Nanobody edits against a Bacteroidales winged helix-turn-helix protein

The target is a winged helix-turn-helix domain-containing protein from Bacteroidales, possibly just one domain of it.

Target sequence: MNIQSIGESAGIVWKVLHGDNRKWEYQELKQVTGLRDRELNSAIGWLAREGKIQFDESLNKDKQSLYIELSLYIG

Starting nanobody (numbered sequentially along the chain): QVQLAETGGGLVQPGGARTLSCAASESISRFPVMGWYRQAPGKPRELVAEIRLSHSETYGDSLKGRFTISRDNAANTVNLQMNNLAPEDTALYYCNAKRYGPGGDRNYWGQGTQVTVSS

A model of the two together, with the target as the first chain:
């Protein structure tokens, strides 16, 4: 895993979010991108640093859920 | 290996209706976009309808209102309801599923189901 592959993974995640602009649960993103956890989390971090996404994390009894969506800001 | 199977085609009278169904070999929750395309003899393949996991729908020009796409997660199918059919709707109808991932974008196609609107 290197900077190039992290950027590629970020592009894949961005394409999914841009193509269907709503909240995406983490496991749902993993299913549709085919990325493993290391790759997916690195991509999310890349997009977060660019300010392109925002998060919502919830704890529901025995289940922790992370939701990701495109940022509301339009630059 | 993803496989898509279309059903519901056949001969129909003008003004009639028909529902096409596309069954997928994997959960349809794995495809950000699924849809229907059609190709009449001697014409290019054209978009009929697409549906996203959010249930957002896109239709080809002048088809909205007559054709309705829907997603049935319980049956694992994507369906196309076609109403008020006319001879110009005669075509081979294909199911399509899109996936994004490492190695690039992928499109999966079914073998197609023929819809023929007789005079």
């Amino acid at each position: 895993m290197n900077i190039q592959s992290i950027g590629e993974s970020a592009g894949i995640v961005w394409k999914v979010l841009h193509g269907d602009n709503r909240k995406w649960e983490y496991q749902e993103l993993k299913q549709v991108t085919g990325l493993r956890d290391r790759e997916l989390n690195s991509a999310i971090g890349w997009l977060a640093r660019e300010g392109k996404i925002q998060f919502d994390e919830s704890l529901n009894k025995d289940k922790q859920s992370l939701y990701i969506e495109l940022s509301l800001y339009i630059g | 290996q993803v496989q898509l199977a279309e059903t519901g085609g056949g001969l129909v009278q003008p003004g009639g209706a028909r529902t096409l169904s596309c069954a997928a070999s994997e959960s349809i929750s794995r495809f950000p976009v699924m849809g229907w395309y059609r190709q009449a003899p001697g014409k290019p393949r054209e978009l009929v309808a697409e549906i996203r996991l959010s249930h957002s729908e896109t239709y080809g020009d002048s088809l909205k209102g007559r054709f309705t796409i829907s997603r049935d997660n319980a049956a694992n199918t994507v369906n196309l309801q076609m109403n008020n059919l006319a001879p110009e709707d005669t075509a081979l109808y294909y199911c399509n599923a899109k996936r994004y991932g490492p190695g690039g974008d992928r499109n999966y196609w079914g073998q197609g189901t023929q819809v023929t609107v007789s005079s």

All structures and binding effects here are computer predictions rather than measurements.

Mutant 1. The edit is G101K, in the binder's CDR3. The starting nanobody has no reliable placement on the target, so Gly101 has no known partners. Note on G101K: predicted affinity for the target stays about as it is. The mutant cannot be placed reliably either, which suggests that a long, positively charged side chain here is not enough to define an interface. The starting sequence remains the working design.

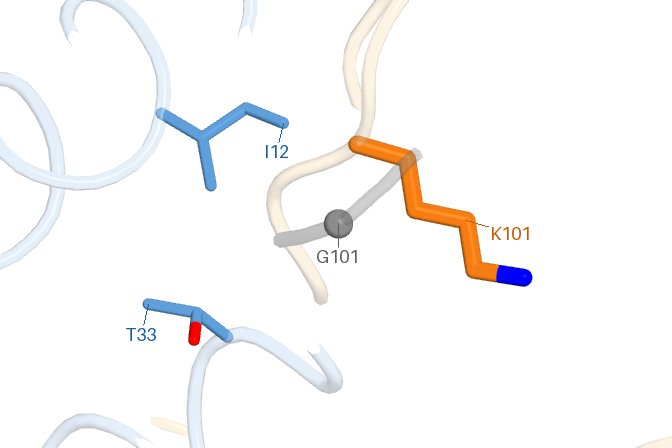
G101K near target Ile12 and Thr33, with the old side chain in gray, the new one in orange and target residues in blue. Here and below, any dashes link polar atoms that lie close in one sampled model; a bond that most other predictions lack is treated as absent in the text.

Mutant 2. The edits are L53N in CDR2 and Y100F, G103I and D105E in CDR3, none at a position with established contacts. Together they are predicted to weaken binding to the target. The set makes position 53 polar, removes a hydroxyl, stiffens the loop and lengthens an acidic side chain. With no dependable pose before or after, contacts cannot explain the loss, and the edits are dropped.

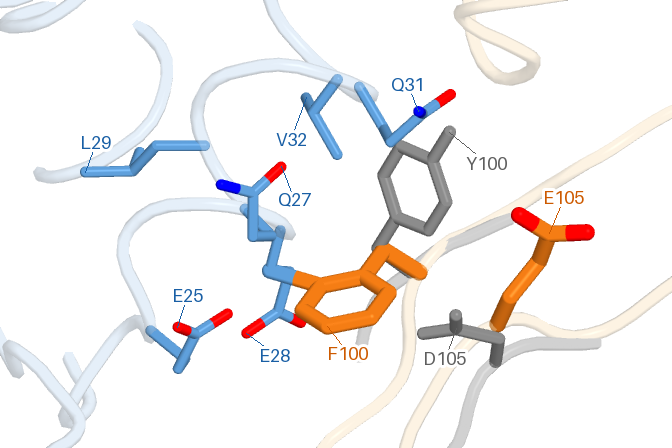
Y100F and D105E, with the old binder laid onto the new pose, near target Glu25, Gln27, Glu28 and Gln31.

Mutant 3. P32L and V33I in CDR1 are combined with R52N in CDR2 and G101K in CDR3, again at positions with no known partners. Judged against the working design, this mutant's predicted hold on the target is firmer, and a defined pose appears. Binder Leu32 nestles against target Val16, Gly19 and Trp24, while binder Ile33 grazes Gly19. Binder Asn52 hydrogen bonds to the Gly19 backbone and rests against target Asp20, and binder Lys101 brushes target Ile12 and Thr33. Leucine plausibly suits the nonpolar patch, and a short amide can reach the backbone that a glycine leaves exposed. No single edit can be credited, although G101K did little alone. All four are carried forward in the new working design.

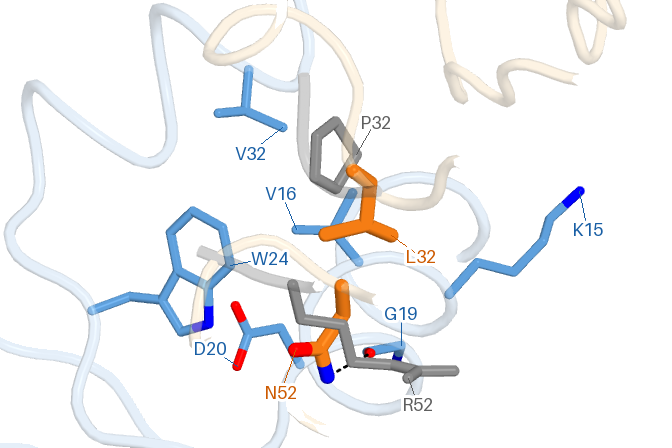
P32L and R52N with target Val16, Gly19, Asp20 and Trp24.

Mutant 4. L53D changes a CDR2 leucine that lies in light contact with target Asp20, Arg22, Trp24 and Val32. Note on L53D: modelled affinity for the target falls sharply, and the pose becomes uncertain. An aspartate might seem a good partner for Arg22, but it would also sit near the acidic Asp20 and the nonpolar Trp24 and Val32. Charge repulsion and the loss of a greasy surface are both likely costs. Leu53 stays.

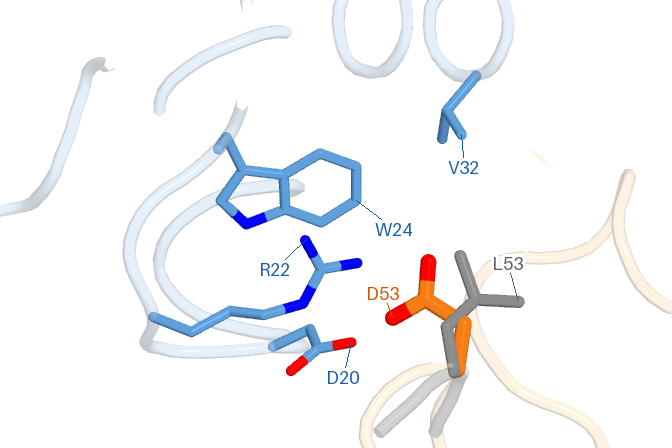
L53D, overlaid on the earlier pose, with target Asp20, Arg22, Trp24 and Val32.

Mutant 5. The edits are I33V, L53V, Y100R and D105S. Binder Ile33 and Leu53 make only glancing contacts, the former with target Gly19 and the latter around Trp24. In CDR3, Tyr100 lies against Lys15 and Val16 of a target helix, and Asp105 forms a salt bridge with that same lysine. The set is predicted to weaken binding greatly, and it leaves no trustworthy pose. Removing the acid while adding an arginine could turn attraction to Lys15 into repulsion, though the two shortened side chains may also matter. None of the edits is kept.

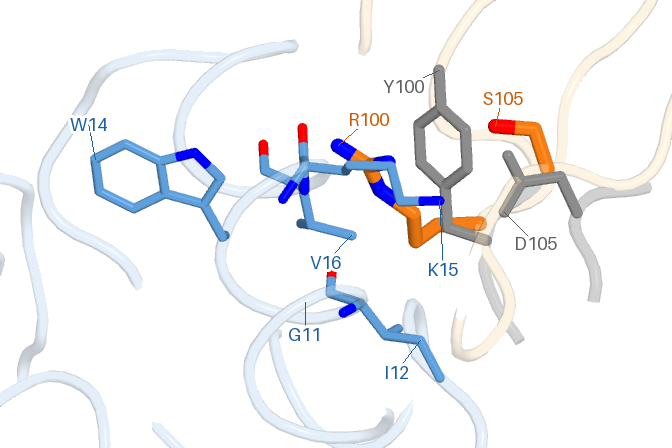
Y100R and D105S, overlaid on the earlier pose, with target Ile12, Lys15 and Val16.

Mutant 6. L53A and S54Q in CDR2 come with R99K and Y100Q in CDR3. Binder Ser54 hydrogen bonds to target Asp20 through both its backbone and its side chain. Leu53 skims the Trp24 patch, Tyr100 covers target Lys15 and Val16, and Arg99 has no consistent partner. Against the working design, the mutant's computed hold is far looser, with no settled placement. Lost nonpolar surface at 53 and 100 and disturbed bonding to Asp20 are all possible causes, and the set is discarded.

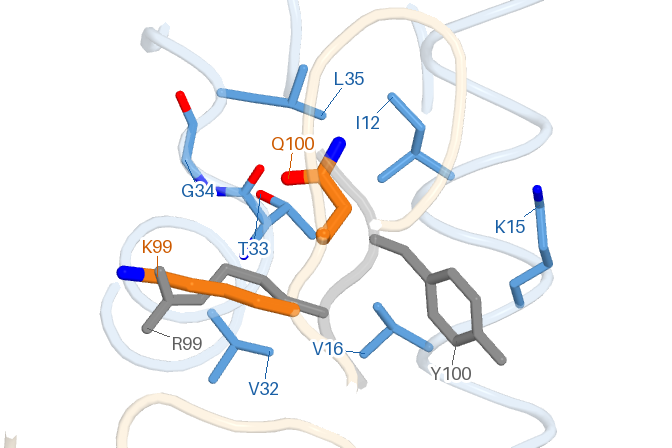
Y100Q and R99K, overlaid on the earlier pose, with target Lys15, Val16, Val32 and Thr33.

Mutant 7. This one combines L32Y, S54I, Y100R and P102A. Binder Leu32 sits on target Val16, Gly19 and Trp24, Ser54 bonds to Asp20, and Tyr100 rests on Lys15 and Val16. Pro102, in CDR3, fits against target Ile12 and Leu35. Note on these edits: expected affinity drops steeply, and the nanobody loses its defined position. Tyrosine may be too bulky for the leucine's site, and alanine gives up proline's rigidity. Since all three loops change at once, the loss cannot be assigned to any one edit. The working design stands.

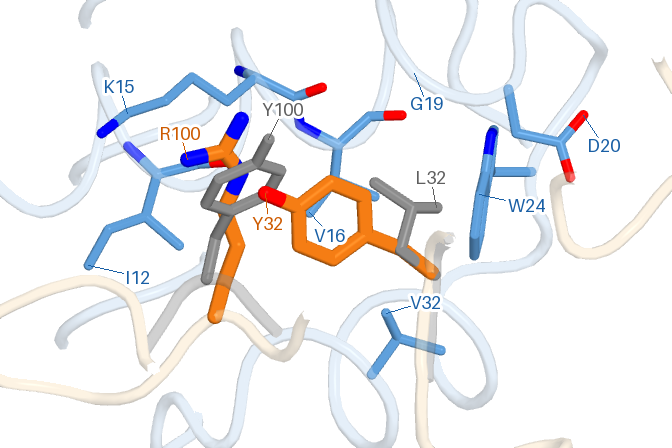
Y100R and L32Y, overlaid on the earlier pose, with target Lys15, Val16, Gly19 and Trp24.

Mutant 8. The edits are N52F, Y100L, K101G and P102I. Binder Asn52 bonds to the target's Gly19 backbone, and the CDR3 stretch from Tyr100 to Pro102 contacts target Ile12, Lys15, Val16, Thr33 and Leu35. The combination is predicted to weaken binding severely, and no convincing pose remains. A phenylalanine side chain cannot replace the asparagine's hydrogen bond, and changing three consecutive residues probably reshapes CDR3. These effects cannot be separated, and nothing is carried forward.

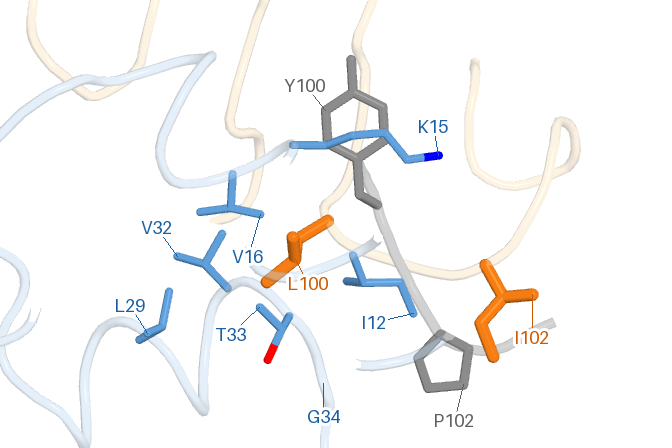
Y100L and P102I, overlaid on the earlier pose, with target Ile12, Lys15, Val16 and Val32.

Mutant 9. S54W replaces the CDR2 serine that hydrogen bonds to Asp20 in a target loop. Compared with the working design, its modelled hold is much looser, and its placement is unresolved. Tryptophan removes the hydroxyl and puts a large ring system where a small residue approaches the target closely. A poor fit there could also disrupt the backbone hydrogen bond. Ser54 is retained.

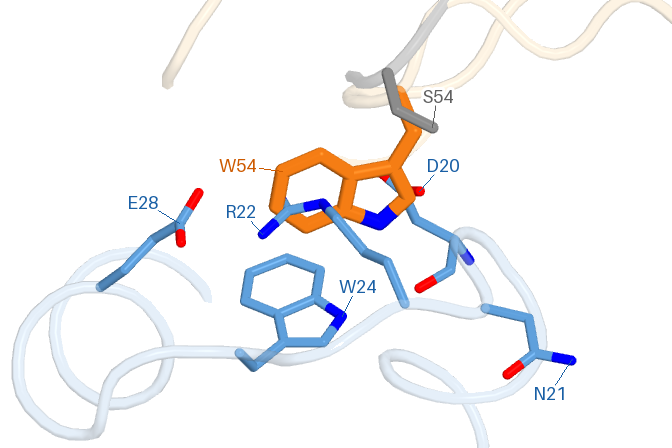
S54W, overlaid on the earlier pose, with target Asp20, Asn21, Arg22 and Trp24.

Mutant 10. K101L changes the CDR3 lysine that brushes target Ile12 and Thr33. Note on K101L: predicted affinity for the target improves greatly. Leu101 itself makes only light contact, with target Ile12, Val32, Thr33 and Gly34, and the clearer changes are elsewhere. Binder Arg99 now hydrogen bonds to the backbone of target Gln31 and Val32, and binder Leu53 settles onto Trp24. A compact, uncharged side chain probably suits this partly nonpolar spot better than lysine, letting CDR3 seat itself at the end of the target helix. This mutant becomes the working design.

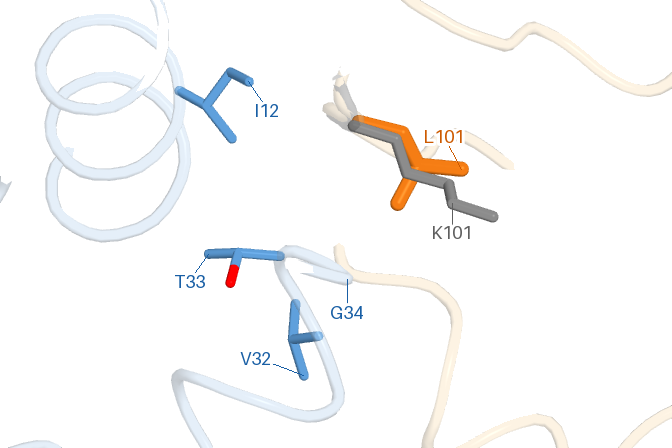
K101L with target Ile12, Val32, Thr33 and Gly34.

Mutant 11. Y100D replaces the CDR3 ring that lies across target Lys15 and Val16. The edit is predicted to weaken binding substantially, and the pose is no longer dependable. Aspartate could in principle pair with Lys15, but binder Asp105 already does so. The likelier need at 100 is a broad surface to cover the valine and the lysine's hydrocarbon stem. The edit is dropped.

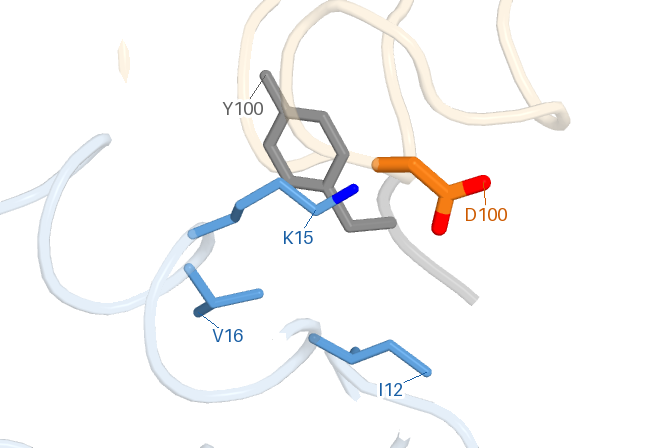
Y100D, overlaid on the earlier pose, with target Ile12, Lys15 and Val16.

Mutant 12. Y100A trims the same tyrosine, the partner of target Lys15 and Val16, to a methyl group. Judged against the working design, the computed hold is far looser, and no clear pose emerges. Alanine adds neither charge nor bulk, so the missing tyrosine side chain is the simplest explanation for both this result and that of Y100D. Tyr100 stays.

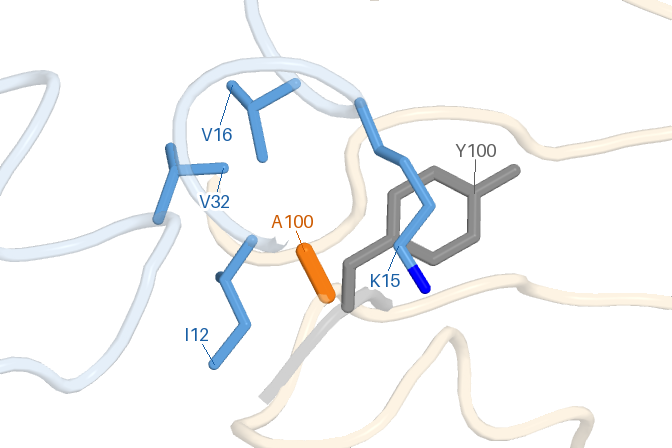
Y100A, overlaid on the earlier pose, with target Ile12, Lys15, Val16 and Val32.

Mutant 13. S54I, earlier part of a set, is now made alone at the serine that bonds to target Asp20. Note on S54I: expected affinity is much lower, and the nanobody cannot be placed with confidence. Isoleucine is smaller than tryptophan, but it also lacks a hydroxyl and would press a branched, nonpolar group toward a carboxylate. The edit is not kept.

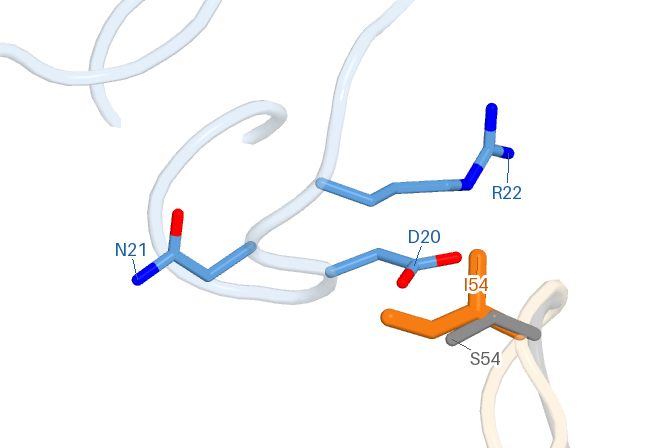
S54I, overlaid on the earlier pose, with target Asp20, Asn21 and Arg22.

Mutant 14. The edits are L53M, S54G, Y100F and L101M. Binder Leu53 rests on target Trp24 and, like Ser54, bonds to Asp20 through its backbone. Tyr100 covers target Lys15 and Val16, and Leu101 grazes Ile12 and the stretch from Val32 to Gly34. These edits are predicted to weaken binding a great deal, leaving the pose undefined. Each looks mild, but glycine loses the serine hydroxyl, phenylalanine loses the tyrosine hydroxyl, and methionine is more flexible than leucine. Which change matters is unknown, and all are set aside.

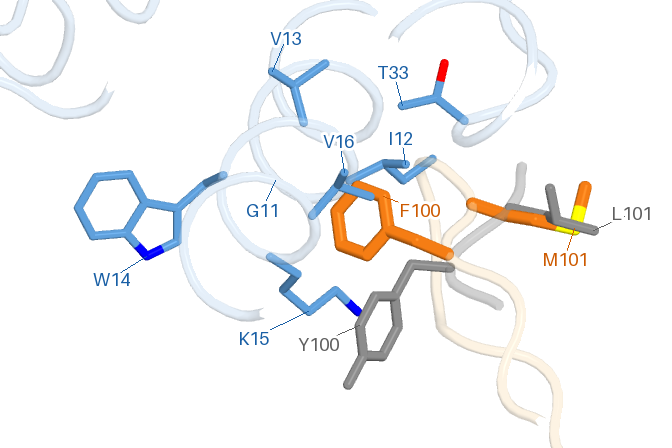
Y100F and L101M, overlaid on the earlier pose, with target Ile12, Lys15, Val16 and Thr33.

Mutant 15. S54T adds a methyl group to the serine that bonds to target Asp20. Relative to the working design, the modelled hold is far looser, again without a reliable pose. Threonine still has a hydroxyl, so that group alone is evidently not enough. Taken with the other edits at 54, this suggests that the site needs serine's small, unbranched shape to keep its hydrogen bonds aligned. Ser54 remains.

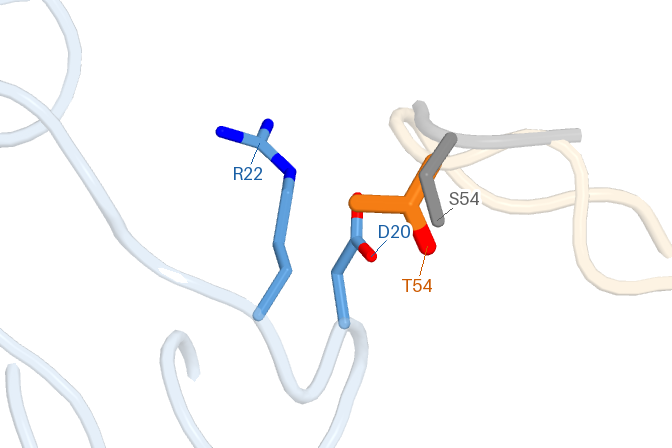
S54T, overlaid on the earlier pose, with target Asp20 and Arg22.

Mutant 16. R30L changes a CDR1 arginine that only skims target Gln31 and Val32. Note on R30L: predicted affinity for the target improves. Leu30 lies snugly against Gln31, and binder Leu53 extends its packing to target Val32. A shorter, nonpolar side chain may settle on this helix more readily than a mobile, charged one with no acidic partner. The edit is carried forward.

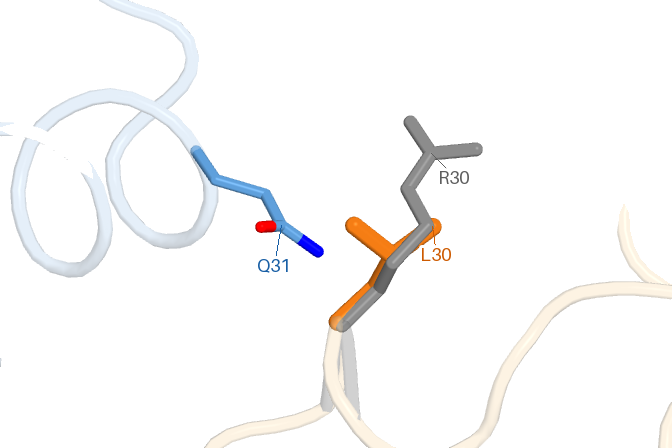
R30L with target Gln31.

The best design overall is mutant 16, which carries R30L, P32L, V33I, R52N and G101L relative to the start. It has a confidently modelled interface and is predicted to bind far better than the starting nanobody.

Final sequence: QVQLAETGGGLVQPGGARTLSCAASESISLFLIMGWYRQAPGKPRELVAEINLSHSETYGDSLKGRFTISRDNAANTVNLQMNNLAPEDTALYYCNAKRYLPGGDRNYWGQGTQVTVSS

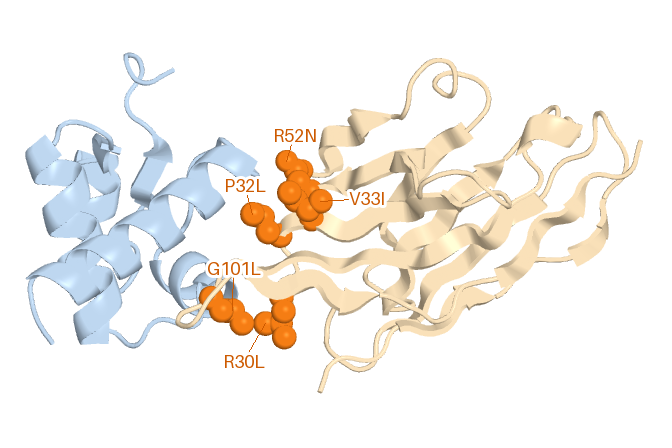
The whole final complex, with the target in pale blue, the binder in pale orange and the side chains that differ from the start as orange spheres.

For this target, the predictions favor nonpolar packing held in register by well-placed polar contacts. Leucines at binder positions 32 and 53 cover the patch formed by target Val16, Gly19, Trp24 and Val32, and another at 30 meets Gln31. In CDR2, Asn52 bonds to the target's Gly19 backbone, while Ser54 and the backbone of Leu53 engage Asp20. In CDR3, the favored arrangement has Tyr100 over target Lys15 and Val16, Asp105 paired with Lys15, Pro102 against Ile12 and Leu35, and leucine at 101, with Arg99 reaching the backbone of Gln31 and Val32. The support for positions 32, 52, 99, 102 and 105 is less direct, since none is edited alone.

The predictions argue against an acid at binder position 53, a small or acidic replacement for Tyr100, and anything bulkier than serine at 54, even threonine. At the lightly contacting positions 30 and 101, they favor leucine over the long, positively charged side chains it replaces.